Binding this site on HPr, the phosphocarrier protein of the phosphotransferase system, means covering two kinds of surface at once. Its helices expose alanine, valine, isoleucine and methionine side chains, while close by lie a histidine, an arginine and glutamates, polar groups that are costly to take out of water unless they find a partner.

Target sequence: MVEQMVTIKNRAGIHARPAALLVQTASKFKSKIYIEKESDRINGKSIMGIITLGAGYDTNLKLIADGEDEQDALQALVHLFDSKFEED

Starting antibody Fv: VH: EVKLVESGEGLVKPGGSLKLSCAASGFTFSEYLMSWVRQTPEKRLDWVAYIVVNSGLKYYADTVKGRFTISRDNARNTLYLQMSSLKSEDTAMYYCTRVEVDVEGWYFDVWGTGTTVTVSS VL: DIVMTQSQKFMSTSVGDRVSVTCKASQNIYGFLAWYQQKSGQSPKVVIYSASSRYSGVPDRFTGSGSGTDFTLTISNVQSEDLAEYFCHQYYSKLFTFGGGTKLEIK

In silico complex, binder last:
């Protein structure tokens, strides 16, 4: 199991497109994926979970990956946040 | 049969208040995002608000923010819209809508029959 | 706000024809667009989501296309029951917005 903190850097936060990108990316990996905001943990492969989390600009989240490809999964997800989901 | 039925229609003076209700049946209400969309007399569609499954997050159009409150009672399969400080531009047919959410889209896949709100002196 | 523009308010056509309803977004919304049909006296019904995916039960003659800012709903082999108003809707933003509508009239 690996984990890393990330920050939402796109101005719109987690709306329809970033949520879709997160689910699509997380679903490429066999590892279990979780996203945690404060004490709330949701399934990173669940579009409803991500949307219910409701994370906005400048929010800190913990990414968690647990499985045989956990390092690759974590790096792919971190890249989405670092690249601002290819948004401003 | 999936069904949404709104109630609470009324004629209200400017500055007044009104509460709309929406009874849901035929699906697991607690698993869906729910929304209100209104249609003005000019037939324009305006999204009003939506609420997530656990009531933790609520989003409002700028035109109603601070005046309207969306809420839900999952035990009673009911969606609500509390409206206050009503204006003439709030006159519309109000639809309760179910929001389908997946990686391919967000859209209003079920609409109620609508309930009329008229704000006039 | 993302402004959705349907430049044609009215369109007239004949049964069997092909008609295209256009919708333009004020900024890139990628493919996060839906189309709704509203017949007189009825609530709107979704016909297209994700710009080009048909909702369940929608006839094959309805097709959606476009991405980015320019979107089109095309109805081929128009039928009399297609008499309706058609609205586009963007859900890219948390603040959903609709186009002004295009009323299709069948001769």
């Amino acid at each position: 199991m690996v984990e890393q903190m990330v920050t939402i850097k796109n101005r719109a936060g987690i709306h329809a497109r970033p949520a879709a990108l997160l689910v699509q990316t997380a679903s490429k990996f066999k590892s279990k994926i979780y996203i945690e905001k404060e004490s709330d943990r949701i399934n990173g492969k669940s579009i409803m979970g991500i949307i219910t989390l409701g994370a906005g600009y400048d929010t800190n989240l913990k990414l968690i990956a647990d499985g045989e490809d956990e390092q690759d999964a974590l790096q792919a997800l971190v890249h989405l946040f670092d690249s601002k989901f290819e948004e401003d | 049969e999936v069904k949404l039925v709104e109630s609470g229609e009324g004629l209200v003076k400017p500055g007044g208040s009104l509460k709309l209700s929406c009874a849901a049946s035929g699906f697991t209400f607690s698993e869906y995002l729910m929304s209100w969309v209104r249609q003005t007399p000019e037939k324009r569609l305006d999204w009003v608000a939506y609420i997530v499954v656990n009531s933790g997050l609520k989003y409002y159009a700028d035109t109603v923010k601070g005046r309207f409150t969306i809420s839900r009672d999952n035990a009673r399969n009911t969606l609500y819209l509390q409206m206050s400080s009503l204006k003439s531009e709030d006159t519309a047919m109000y639809y309760c809508t179910r929001v389908e959410v997946d990686v391919e889209g967000w859209y209003f896949d079920v609409w109620g029959t609508g309930t009329t709100v008229t704000v006039s002196s | 706000d993302i402004v959705m523009t349907q430049s044609q308010k009215f369109m007239s056509t004949s049964v069997g024809d092909r008609v295209s309803v256009t919708c333009k977004a004020s900024q890139n919304i990628y493919g996060f667009l839906a189309w709704y049909q509203q017949k007189s006296g009825q609530s709107p019904k979704v016909v297209i989501y994700s710009a080009s995916s048909r909702y369940s039960g929608v006839p094959d003659r309805f097709t959606g296309s476009g991405s980015g800012t320019d979107f089109t709903l095309t109805i081929s082999n128009v039928q009399s029951e297609d008499l309706a108003e058609y609205f586009c809707h963007q859900y890219y933003s948390k603040l959903f917005t609709f186009g002004g509508g295009t009323k299709l009239e069948i001769k």

Nothing here is measured in a lab: every structure and every outcome is a computed prediction. Binder residues are marked HC (heavy chain) or LC (light chain), and numbering runs sequentially along each chain.

At the start, CDR-H3 meets the nonpolar surface, with HC V101 against target I47 and M48, HC V103 against target V23, and HC W106 against target A16 and I51. HC L33 also touches target M48, and HC L57 reaches target G54. LC Y30, F32, Y92 and K94 gather around target H15 and R17.

## Step 1: HC W106->Y

HC W106->Y ranks far lower than the starting design. The tryptophan, in CDR-H3, lies against target A16 and I51, whereas the tyrosine variant cannot be placed reliably on the target. Tyrosine is still aromatic, but its smaller ring and polar hydroxyl probably cover these nonpolar side chains less well.

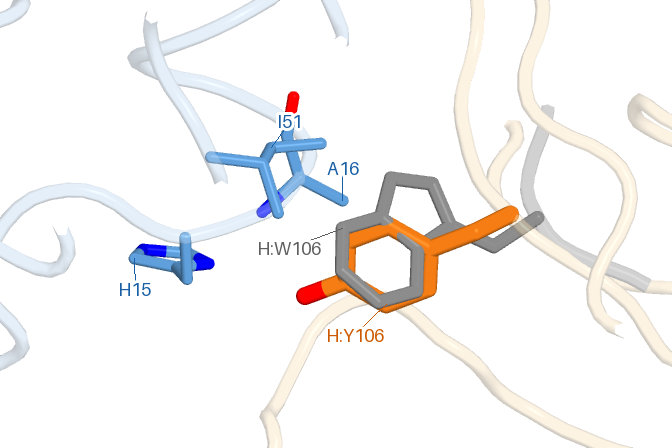
HC W106->Y overlaid on the earlier pose, with the old side chain in gray, the new one in orange, and target H15, A16 and I51 in blue. These views use one predicted model apiece and draw its polar contacts as dashes; some don't hold up in repeat predictions, and the text doesn't count them.

## Step 2: LC F32->W

The substitution LC F32->W is predicted to destabilize the complex severely. In CDR-L1, the phenylalanine rests on target A16 and R17. With tryptophan the binding geometry becomes uncertain, perhaps because the larger ring does not fit the same space beside the helix.

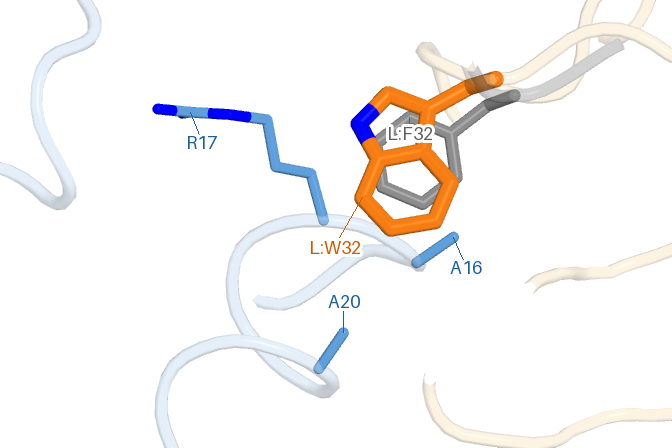
LC F32->W beside target A16, R17 and A20.

## Step 3: HC W106->V

With HC W106->V, the design underperforms badly in silico. No dependable arrangement emerges to show what becomes of the contacts with target A16 and I51. Valine is nonpolar but short, so together with the tyrosine result this suggests that the position needs the breadth of the indole ring.

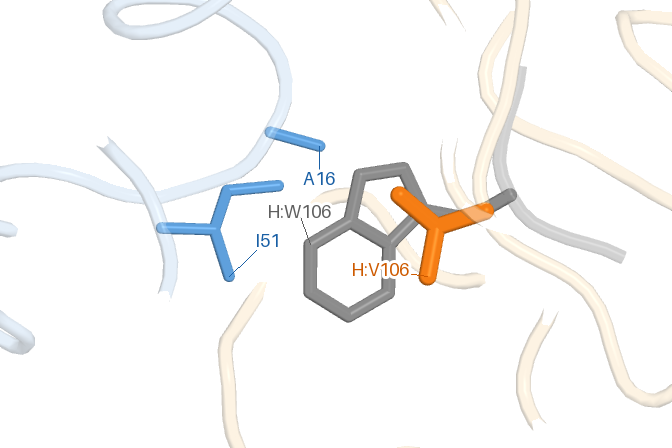
HC W106->V with target A16 and I51.

## Step 4: HC S55->G

HC S55->G ranks higher than the start and becomes the running best. Neither serine nor glycine at this CDR-H2 position keeps a consistent contact with the target, but nearby HC V52 now touches target T52. Glycine allows backbone angles that other residues disfavor, so it may help indirectly by letting the loop settle.

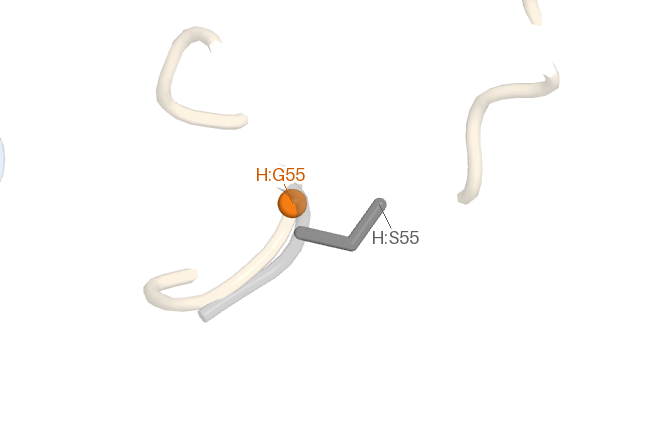
HC S55->G, with no target residue near enough to draw.

## Step 5: HC N54->G

Next door, HC N54->G ranks far below the running best. The asparagine only grazes target T52, yet without it the model finds no convincing complex. So light a contact does not explain the loss. Asparagine may support the shape of CDR-H2, or consecutive glycines may leave the loop too flexible.

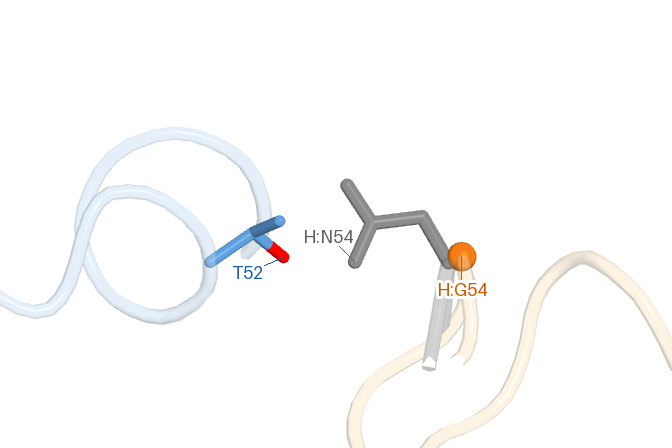
HC N54->G overlaid on the earlier pose, near target T52.

## Step 6: LC Y30->R

LC Y30->R is predicted to destabilize the complex strongly. This CDR-L1 tyrosine lies against target R17, and aromatic rings are good partners for arginine's flat, charged end. The variant has no trustworthy placement, but a likely problem is that it trades the ring for a second positive charge.

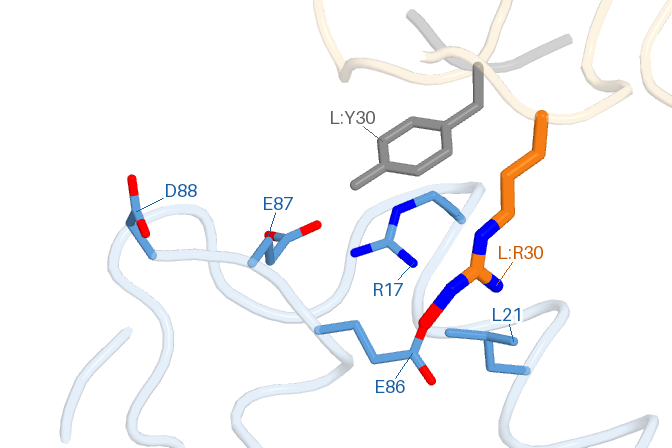
LC Y30->R with target R17, L21, E86, E87 and D88.

## Step 7: LC Y30->G

Removing the side chain with LC Y30->G underperforms by a wide margin in silico. Glycine has nothing to lay against target R17, and the complex is again poorly defined. Since no charge is added here, repulsion cannot account for both results; the missing ring is the more plausible common cause.

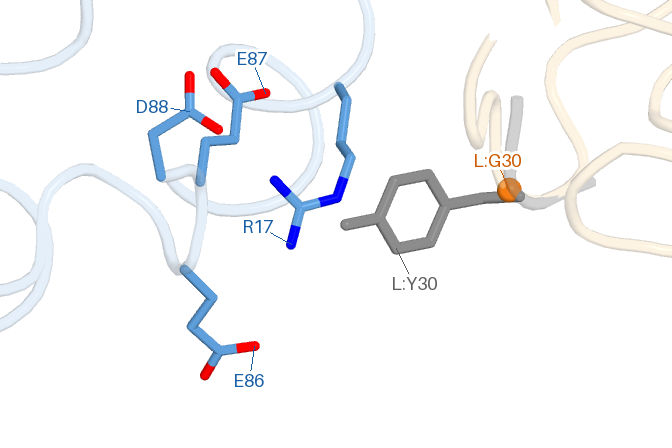
LC Y30->G with target R17, E86, E87 and D88.

## Step 8: HC V101->I

The design carrying HC V101->I ranks far lower. In CDR-H3, the valine sits against target I47 and M48. Isoleucine keeps the same chemistry and adds just one carbon, yet the binder's position is no longer clear. The space against this helix may leave little room to spare.

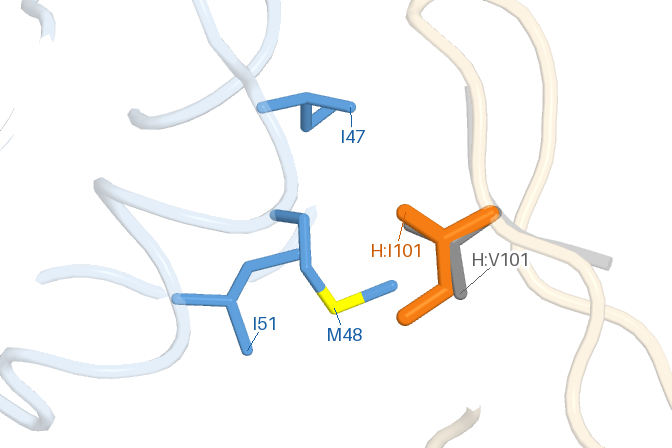
HC V101->I beside target I47, M48 and I51.

## Step 9: LC F32->W

Tried again, now alongside HC G55, LC F32->W ranks lower than the running best. This time the contacts can be read: the tryptophan touches target R17 and A20, where phenylalanine touches A16 and R17. Elsewhere, LC Y30 leaves target R17, LC Y92 loses its hydrogen bond to target E87, and HC V52 parts from target T52. The bigger ring seems to shift the binder at the expense of both chains.

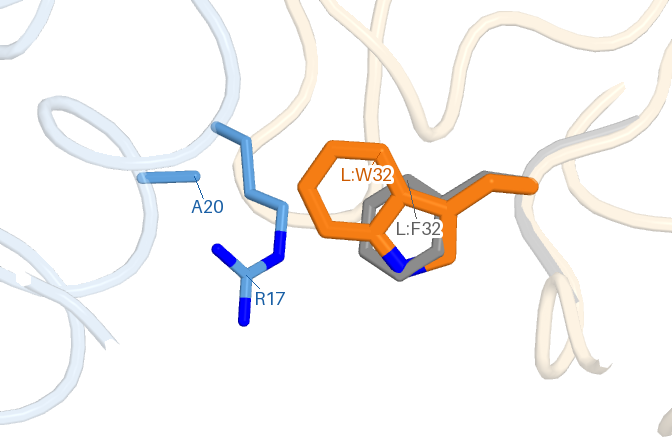
LC F32->W near target R17 and A20, with the old binder overlaid on the new pose.

## Step 10: LC Y92->T

LC Y92->T underperforms in silico. The CDR-L3 tyrosine lies against target H15 and R17, hydrogen-bonds to target E87, and forms a backbone hydrogen bond with target H15. The threonine variant's placement is too uncertain to interpret. Threonine keeps a hydroxyl, but presumably lacks the reach and flat surface to serve all these partners.

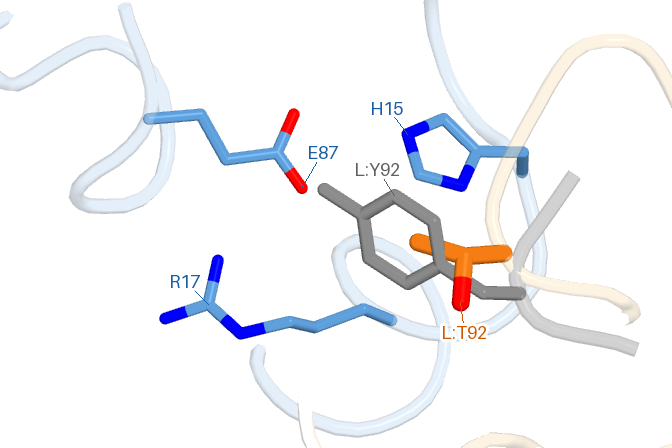
LC Y92->T with target H15, R17 and E87.

## Step 11: HC D102->T

HC D102->T is predicted to stabilize the complex greatly, and it joins HC G55 in the running best. Both aspartate and threonine merely brush target I47, and HC V103 loses a contact with target A20, so the contacts do not explain the gain. One possibility is that a neutral residue in CDR-H3 is easier than a carboxylate to hold beside a nonpolar surface.

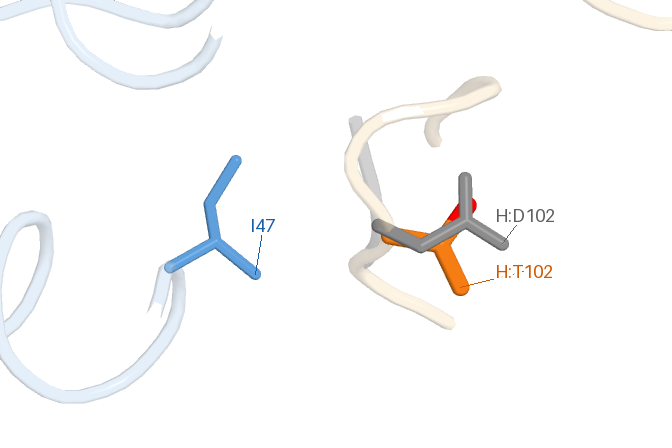
HC D102->T next to target I47.

## Step 12: HC L57->Y

HC L57->Y ranks about level with the running best, so leucine stays. From CDR-H2, leucine touches only target G54. Tyrosine lies against target L53 and G54 and hydrogen-bonds to target K37 and the backbone of target L53. These additions bring no clear benefit, possibly because the new hydrogen bonds only replace ones made with water.

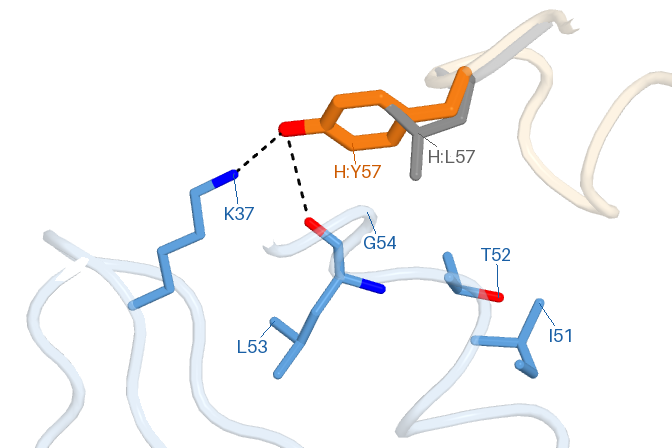
HC L57->Y with target K37, I51, T52, L53 and G54.

## Step 13: HC V101->Y

In silico, HC V101->Y underperforms heavily. The valine's fit against target I47 and M48 gives way to an ill-defined complex. As isoleucine also fares poorly here, the simplest reading is that larger side chains crowd this spot, whether aliphatic or aromatic.

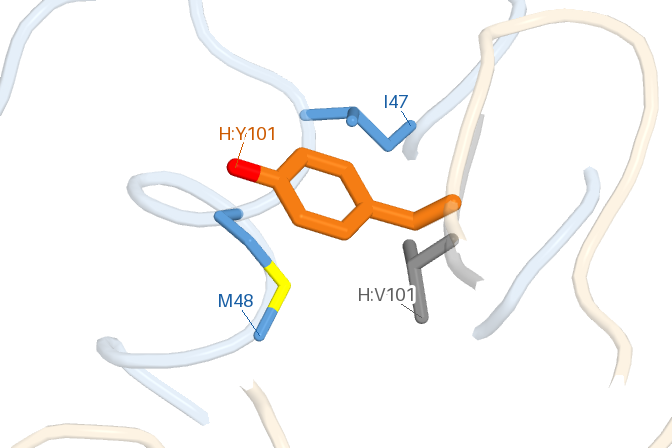
HC V101->Y beside target I47 and M48.

## Step 14: HC G55->S

The reversal HC G55->S leaves the ranking essentially unchanged, and glycine is kept. As before, neither residue holds a lasting contact with the target. Glycine's earlier advantage seems to depend on context, and may matter less once HC T102 is present.

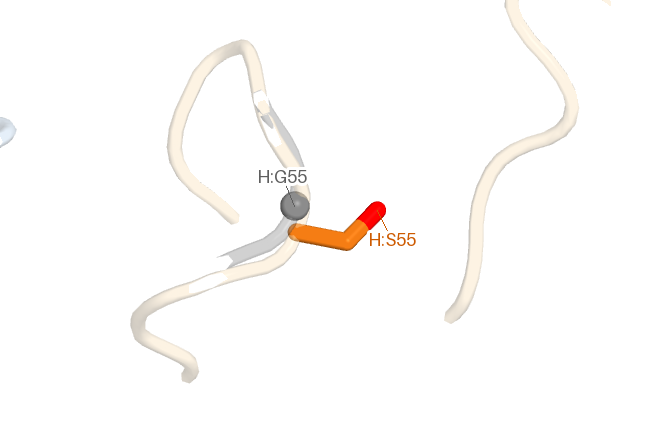
HC G55->S, with no target residue close enough to show.

## Step 15: LC K94->N

LC K94->N outperforms the running best in silico and is carried forward. In CDR-L3, the lysine rests against target H15. Asparagine preserves that contact and adds a hydrogen bond to the backbone of target I14. Its short, neutral amide appears better matched to this target loop than lysine's long, charged chain.

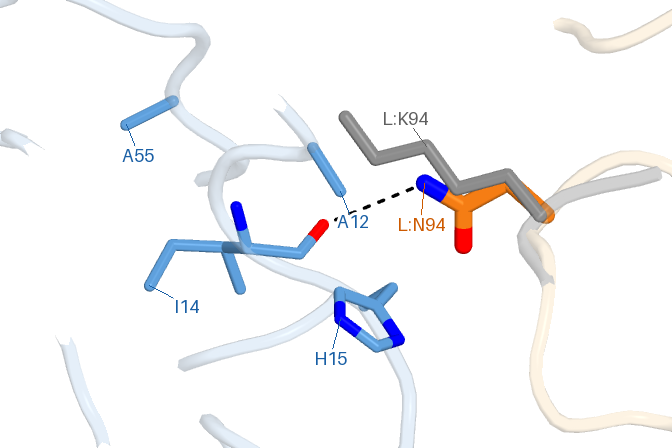
LC K94->N with target A12, I14, H15 and A55.

## The resulting design

The overall best combines HC S55->G, HC D102->T and LC K94->N. It ranks far higher than the start, and its interface is predicted with confidence.

Final sequence: VH: EVKLVESGEGLVKPGGSLKLSCAASGFTFSEYLMSWVRQTPEKRLDWVAYIVVNGGLKYYADTVKGRFTISRDNARNTLYLQMSSLKSEDTAMYYCTRVEVTVEGWYFDVWGTGTTVTVSS VL: DIVMTQSQKFMSTSVGDRVSVTCKASQNIYGFLAWYQQKSGQSPKVVIYSASSRYSGVPDRFTGSGSGTDFTLTISNVQSEDLAEYFCHQYYSNLFTFGGGTKLEIK

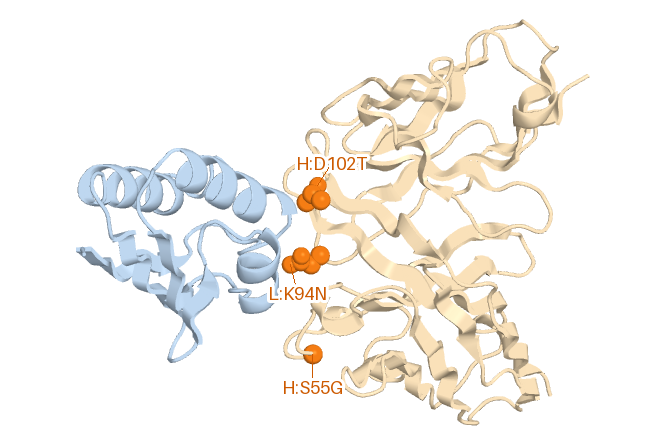
The whole final complex, with the target in pale blue, the binder in pale orange, and side chains that differ from the start as orange spheres.

## What this target wants

Over the nonpolar helical surface, the predictions favor a broad ring at HC W106, against target A16 and I51, and a compact side chain at HC V101, against target I47 and M48. Beside them, threonine is much preferred to aspartate at HC 102. HC V52, V53 and V103 extend the final interface across target T52, M48, I47, V23 and Q24, though no substitution tests them.

Around target H15 and R17, the predictions favor the aromatic residues LC Y30, F32 and Y92, the last also bonding to target E87, along with a short amide at LC 94 that reaches the backbone of target I14. There is more freedom at HC 57, which accepts leucine or tyrosine, and at HC 55, where glycine and serine rank alike once HC T102 is in place.

The predictions argue against shrinking HC W106, enlarging HC V101 or LC F32, removing the rings of LC Y30 or Y92, and replacing HC N54 with glycine, however small its contact with the target looks.